Interviewer: What chemical problem does this site pose?

Designer: The target, the molybdopterin synthase sulfur carrier subunit from Alphaproteobacteria, presents hydrophobic side chains among charged groups and polar loops. Our 94-residue minibinder has to cover the former while finding partners for any polar groups it buries. Every structure and binding effect here is predicted by computer, not measured.

Interviewer: The target sequence is: MKLVYFASVREAIGLSSEEFDVPQDACTVGDLVVRISARSEDHARALHDLPRLRFALDQNMATADTPLLGAQELAIFPPVTGG

The starting binder, our first baseline, is: MRELIRELRRVLRGYIEEYERTGDVEFMGVFNRFVEYKNRLLAQRPGSLEEIADRLLDVRDDFFDVIEEKIGGDEHLMQDARFIRRMLRKNLRQ

Predicted structure:
């Protein structure tokens, strides 16, 4: 699966995108993000507050509870600022 | 319909002005504004999704044509712009 990082998430991780092998036991976006966060300390810091992140799965807005269902791309955005 | 479209164009001009002031655009905020106005337009005209989507996609193109020109060679900001522009095509028609 291709991971695409936006704005301050990209800055914190130091990558605009990367390939990630989806574990067979990862069922939802949240399951996958937990696994991504274990990749480095930078990933952990960027992704630790999962409920505040924004996601798009194959260019559809998604939440941590959204099933992966063979999706090819996950985009991760920081929280939207107030206004 | 025309009043809400005019209002959306005014809101979007605010994002361009913010870019001119700060050098940044919160493109997820732009996406959320399009979805907000789509929902408001559908509330006024239930069953008119195709017409509303066509009209909003014109507004999208007007906005992104301008902001992409201003961004120019900022690769990361252009990546963000192009991603949200493409995502709107899918999301405004559903």
């Amino acid at each position: 699966m291709k991971l695409v990082y936006f704005a301050s998430v990209r800055e914190a991780i130091g990558l605009s995108s990367e390939e990630f092998d989806v574990p067979q036991d990862a069922c939802t976006v949240g399951d996958l993000v937990v696994r991504i966060s274990a990749r480095s300390e930078d990933h952990a810091r960027a992704l630790h507050d999962l409920p505040r992140l924004r996601f798009a799965l194959d260019q559809n807005m998604a939440t941590a509870d959204t099933p992966l269902l063979g999706a090819q791309e996950l985009a991760i955005f920081p929280p939207v600022t107030g206004g | 319909m025309r009043e809400l479209i005019r209002e959306l164009r005014r809101v979007l001009r605010g994002y361009i002005e913010e870019y001119e002031r700060t050098g940044d655009v919160e493109f997820m905020g732009v996406f959320n504004r399009f979805v907000e106005y789509k929902n408001r337009l559908l509330a006024q005209r239930p069953g008119s999704l195709e017409e509303i989507a066509d009209r909003l996609l014109d507004v999208r193109d007007d906005f992104f044509d301008v902001i992409e020109e201003k961004i120019g060679g900022d690769e990361h900001l252009m990546q963000d712009a192009r991603f949200i522009r493409r995502m709107l095509r899918k999301n405004l028609r559903q």

What would you expect from a binder mutant with tyrosine in place of Met28 and lysine in place of both Gln79 and Arg86?

Designer: Weaker predicted binding. Met28, on helix 2, nestles against target Met61, Phe77 and Val80, while the other two, on helix 4, only graze the target. A rigid tyrosine may fit less well than flexible methionine, but the mutant cannot be placed reliably, so the cause is uncertain.

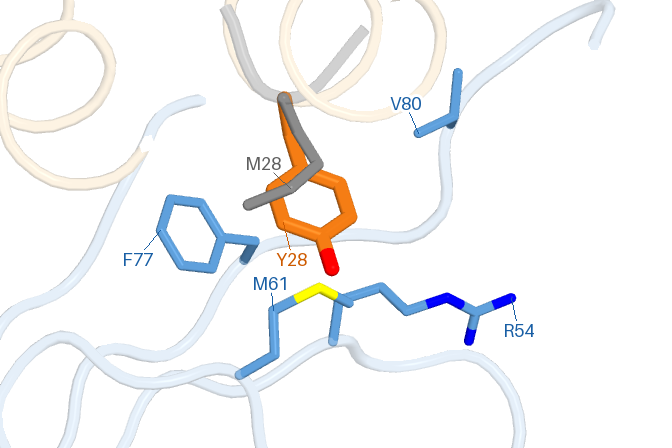
Tyrosine in place of Met28 near target Met61, Phe77 and Val80, with the old side chain gray, the new one orange and target residues blue. The close-ups each come from a single predicted structure, whose polar contacts are dashed; the text counts only contacts that most of the models share.

Interviewer: Rate methionine in place of Glu26, glutamate in place of Gln79 and leucine in place of Arg86: positive, negative or null for affinity?

Designer: Strongly negative, by prediction, with no dependable pose. Glu26, in a loop, rests on target Val80 and Thr81 and hydrogen-bonds to the latter. Methionine's side chain cannot replace that bonding, though the other mutations may contribute.

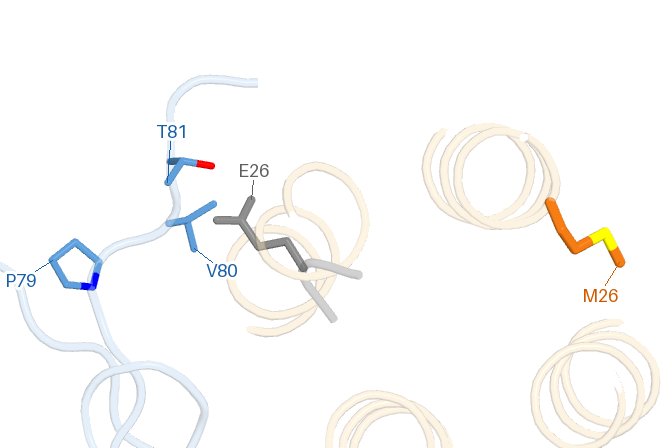
Methionine in place of Glu26, overlaid on the baseline pose beside target Pro79, Val80 and Thr81.

Interviewer: Does aspartate in place of Asn32 leave the target bound more firmly?

Designer: Yes, more firmly in the model. Asn32, on helix 2, only brushes target Val80, whereas aspartate forms a salt bridge with target Arg54. The side chains are nearly the same size, so the added charge probably explains the gain. This becomes the baseline.

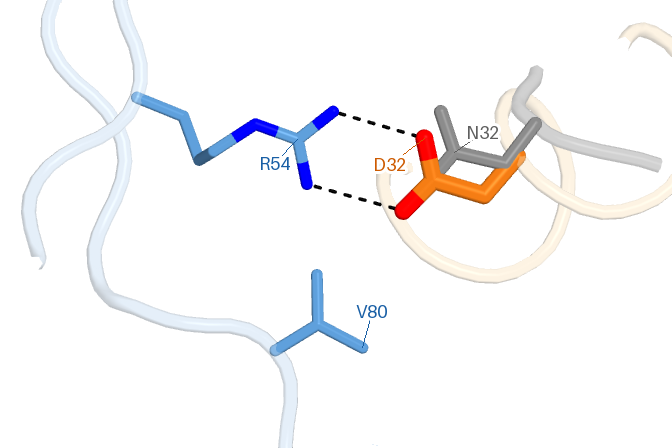
Aspartate in place of Asn32, with target Arg54 and Val80.

Interviewer: Should I expect a boost from phenylalanine in place of Tyr15, leucine in place of His76 and arginine in place of Gln79?

Designer: Yes, a boost is predicted. On helix 4, Arg79 hydrogen-bonds to the backbone of target Tyr5 and Ser16, despite the like charge of target Arg10 nearby. Leu76 loses histidine's hydrogen bond to that arginine but still leans on it. Phe15, on helix 1, makes no lasting contact. The backbone bonds plausibly help, though no mutation is isolated. All three carry forward.

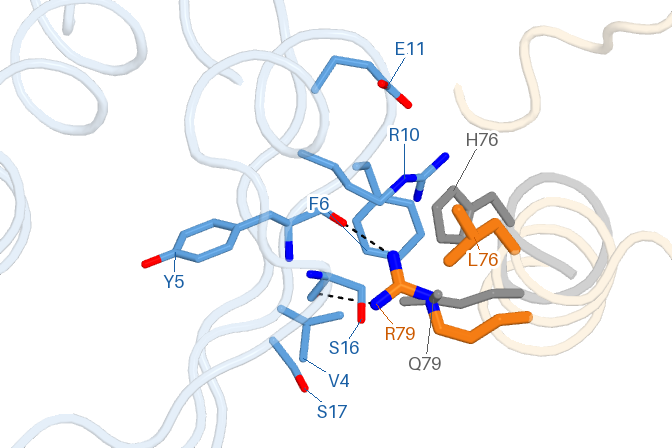
Arginine in place of Gln79 and leucine in place of His76, with target Tyr5, Arg10 and Ser16.

Interviewer: What would valine in place of Asp80 and threonine in place of Arg86 do?

Designer: Greatly weaken predicted binding. Asp80, on helix 4, lies against target Phe6 and pairs with target Arg10, while Arg86 hardly reaches target Gln59. No convincing complex emerges, and the lost salt bridge is my main suspect.

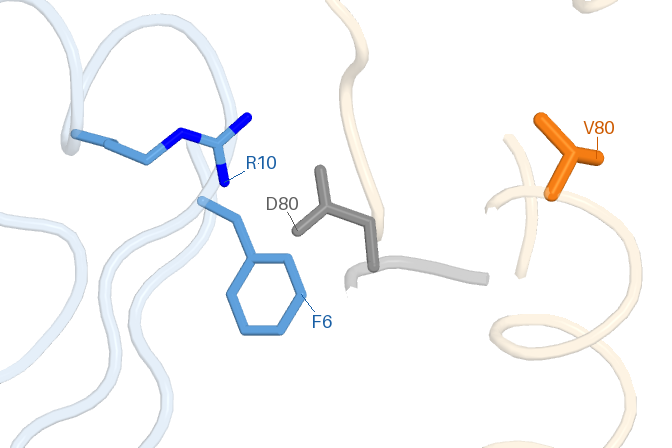
Valine in place of Asp80, overlaid on the baseline pose beside target Phe6 and Arg10.

Interviewer: How do you rate glutamate in place of Arg55 with isoleucine in place of Leu88?

Designer: Positive for predicted affinity, so both join the baseline. Neither position, on helices 3 and 4 respectively, steadily touches the target before or after, and binder Asn91 loses a hydrogen bond to the backbone of target Gln59. The contacts don't explain this gain.

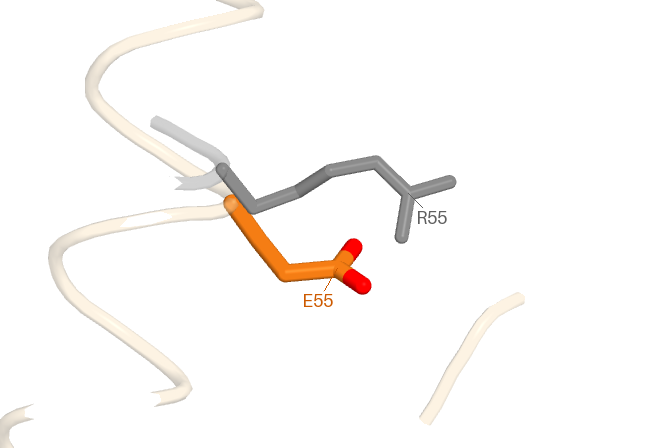
Glutamate in place of Arg55, with no target residue close enough to draw.

Interviewer: Is the target held more firmly with glutamate in place of Met28?

Designer: No, far less firmly in the model. Glutamate gains a salt bridge with target Arg54 but gives up contact with target Met61 and Val80, and binder Glu26 loses its hydrogen bonds to target Thr81. Apparently a charge pair cannot repay the loss of hydrophobic cover and neighbouring bonds.

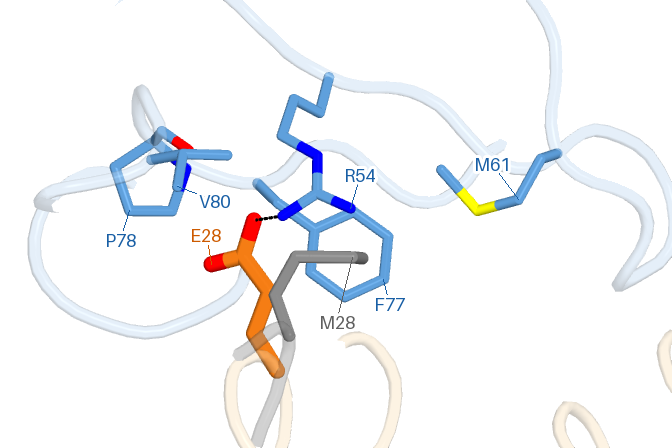
Glutamate in place of Met28, with target Arg54, Met61, Phe77 and Val80.

Interviewer: Should isoleucine in place of Arg79, tryptophan in place of Asp80 and alanine in place of Phe83 boost binding?

Designer: No, expect a steep decline, with no trustworthy pose. These mutations remove the backbone-bonding arginine, the partner of target Arg10, and a helix 4 ring that covers target Phe6, Gln59, Glu73 and Ala75. Any of those losses could matter.

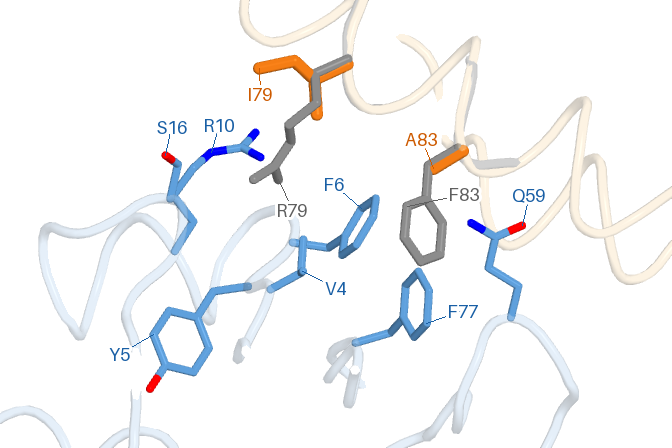
Isoleucine in place of Arg79 and alanine in place of Phe83, overlaid on the baseline pose near target Tyr5, Phe6, Ser16 and Gln59.

Interviewer: What do you expect from glutamate in place of Gly72, phenylalanine in place of Leu76 and histidine in place of Arg79?

Designer: Weaker modelled binding. Loop position 72 has no steady contact either way, and Phe76 still meets target Arg10. His79 merely skims target Val4 and Phe6, perhaps too short to make arginine's backbone bonds, but the blame may be shared.

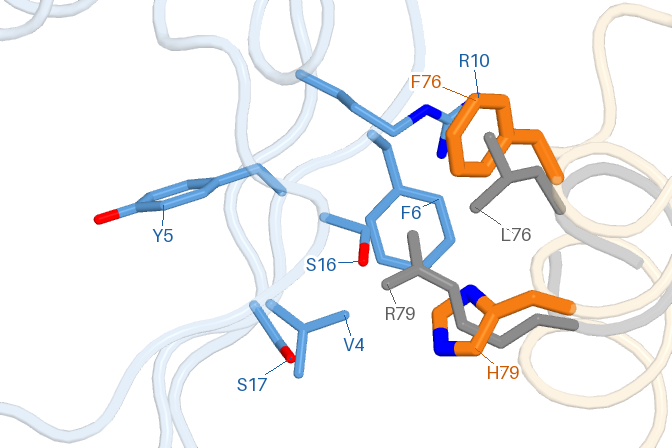
Histidine in place of Arg79 and phenylalanine in place of Leu76, with target Val4, Phe6, Arg10 and Ser16.

Interviewer: Rate arginine in place of Glu26, leucine in place of Arg79 and serine in place of Gln94.

Designer: Strongly negative for computed affinity. All three original residues make hydrogen bonds, the terminal Gln94 with target Asn60. Disturbing several polar anchors together may be why the binder finds no clear placement.

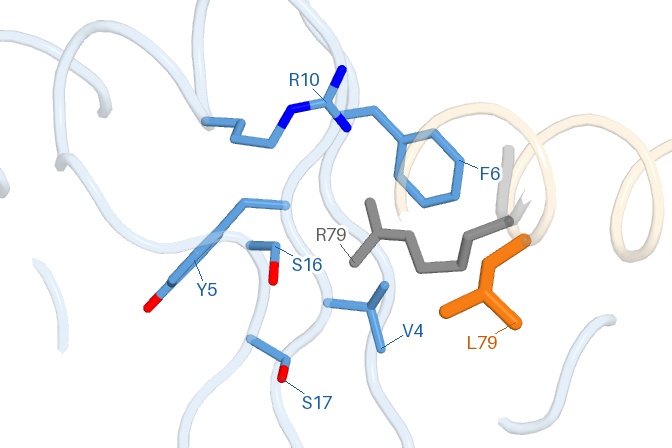
Leucine in place of Arg79, overlaid on the baseline pose near target Tyr5, Arg10 and Ser16.

Interviewer: Is the grip firmer with phenylalanine in place of Asp32, lysine in place of Arg79 and serine in place of Asp80?

Designer: No, it is predicted to be much looser. The acidic partners of target Arg54 and Arg10 both disappear, and lysine keeps arginine's charge without its branched hydrogen-bonding group. That is chemical inference, since the geometry is unreliable.

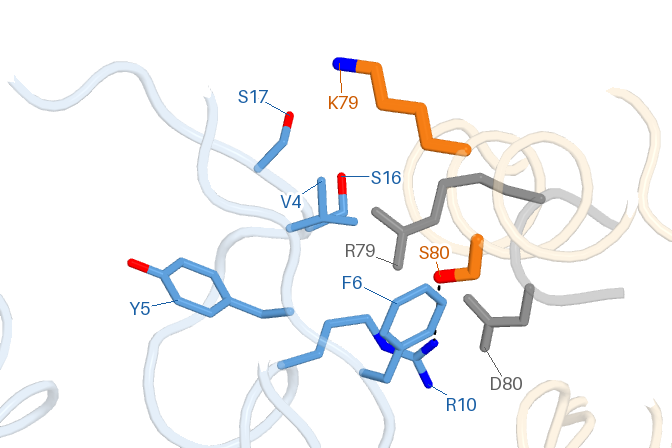
Lysine in place of Arg79 and serine in place of Asp80, with target Tyr5, Phe6, Arg10 and Ser16.

Interviewer: Should I expect a boost from asparagine in place of both Phe31 and Arg45?

Designer: No, expect a decline. Phe31, on helix 2, presses against target Met61, which the smaller, polar asparagine scarcely reaches. Binder Gln94 also loses its bond to target Asn60. Loop position 45 has no steady contact in either form, so losing the ring seems the likelier cause.

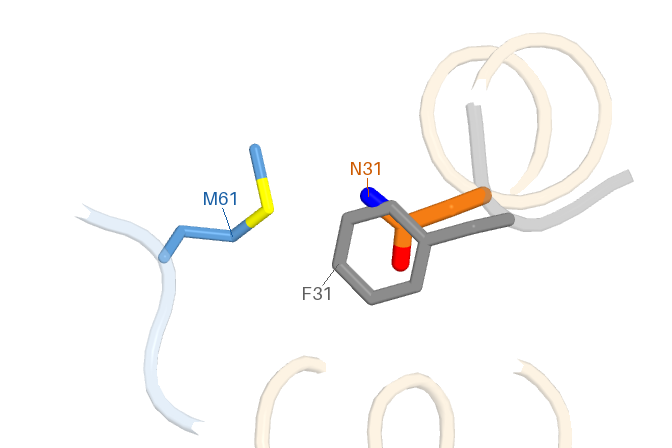
Asparagine in place of Phe31, with target Met61.

Interviewer: What would phenylalanine in place of Leu76 do alone?

Designer: Weaken predicted binding. The ring keeps the contact with target Arg10 and adds one with target Ser16, so the contacts offer no explanation. Leucine may simply fit this spot more comfortably.

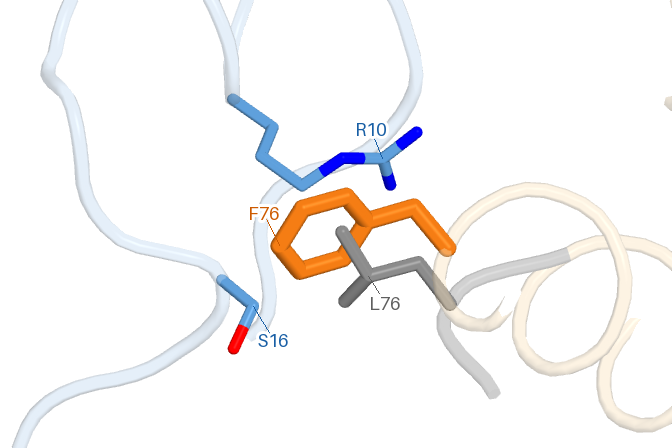
Phenylalanine in place of Leu76, with target Arg10 and Ser16.

Interviewer: How do you rate asparagine in place of Glu26, tyrosine in place of Asp32 and leucine in place of Lys90?

Designer: Strongly negative in the prediction, without a credible bound arrangement. Tyrosine cannot keep the salt bridge with target Arg54, and leucine cannot reproduce the hydrogen bond from Lys90, on helix 4, to the backbone of target Asp58. Asparagine may also fall short of target Thr81.

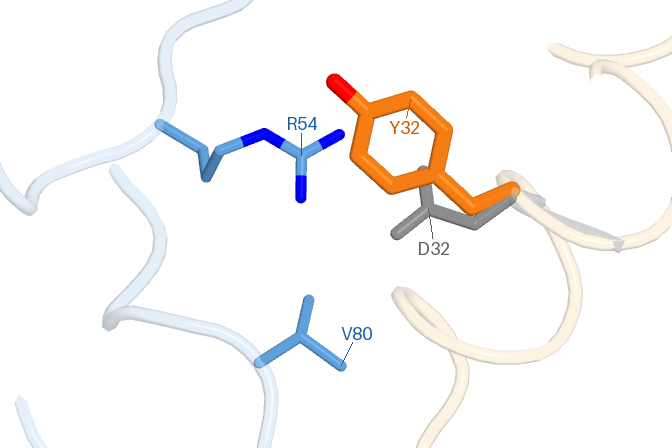
Tyrosine in place of Asp32, overlaid on the baseline pose beside target Arg54 and Val80.

Interviewer: Is binding firmer with tyrosine in place of Phe83, methionine in place of Ile84 and phenylalanine in place of Lys90?

Designer: No, less firm as modelled. Tyr83 adds a hydrogen bond to target Glu73, and Met84 touches target Phe77 as isoleucine does. However, Phe90 loses the bond to target Asp58, and binder Met87 slips off target Ala56. Those losses along helix 4 may outweigh the new bond.

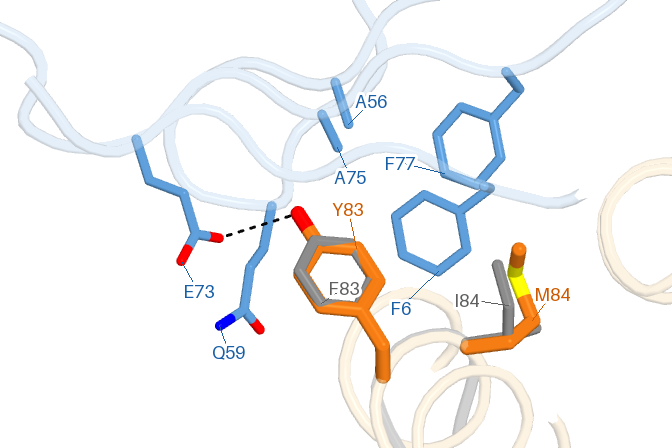
Tyrosine in place of Phe83 and methionine in place of Ile84, with target Phe6, Glu73 and Phe77.

Interviewer: Should valine in place of Phe83, histidine in place of Ile84 and methionine in place of Gln94 boost binding?

Designer: No, a large decline is predicted, and the pose is uncertain. Valine probably covers less of the patch around target Phe6, histidine brings polarity beside target Phe77, and methionine lacks the amide to bond with target Asn60. Their effects cannot be separated.

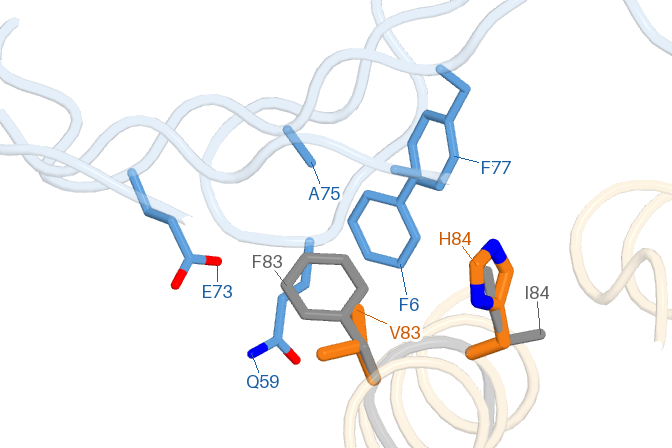
Valine in place of Phe83 and histidine in place of Ile84, overlaid on the baseline pose near target Phe6, Ala75 and Phe77.

Interviewer: Which design comes out best overall?

Designer: The one carrying Phe15, Asp32, Glu55, Leu76, Arg79 and Ile88, predicted to bind far better than the start, with a confidently modelled interface. Its sequence is: MRELIRELRRVLRGFIEEYERTGDVEFMGVFDRFVEYKNRLLAQRPGSLEEIADELLDVRDDFFDVIEEKIGGDELLMRDARFIRRMIRKNLRQ

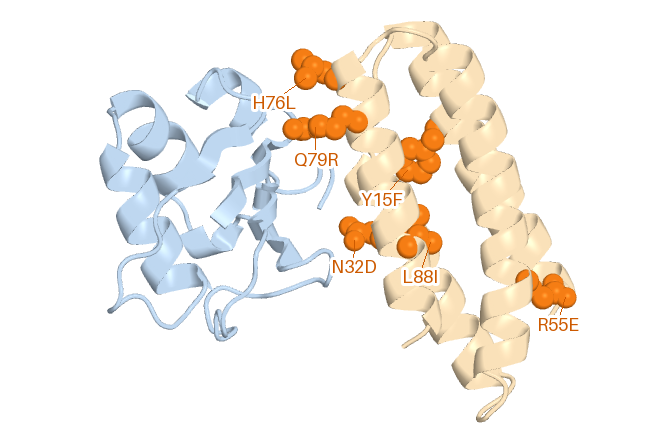
The whole final complex, with the target pale blue, the binder pale orange and side chains that differ from the start as orange spheres.

Interviewer: What does this target want from a binder?

Designer: The predictions favor a hydrophobic centre, with binder Met28, Phe31, Phe83, Ile84 and Met87 covering target Phe6, Ala56, Met61, Ala75, Phe77 and Val80. Around it, they favor acidic side chains at binder positions 32 and 80, facing target Arg54 and Arg10, and leucine over phenylalanine at 76. Hydrogen bonds complete the rim: binder Glu26 to target Thr81, Arg79 to the backbone of target Tyr5 and Ser16, Lys90 to that of target Asp58, and Gln94 to target Asn60.

The evidence is cleanest at binder positions 28, 32 and 76, where single mutations isolate the effect. The predictions argue against an acid at 28 and, less directly, against shrinking the central rings or removing the rim's polar partners. They favor adding a salt bridge or hydrogen bond where the existing packing and bonds largely survive.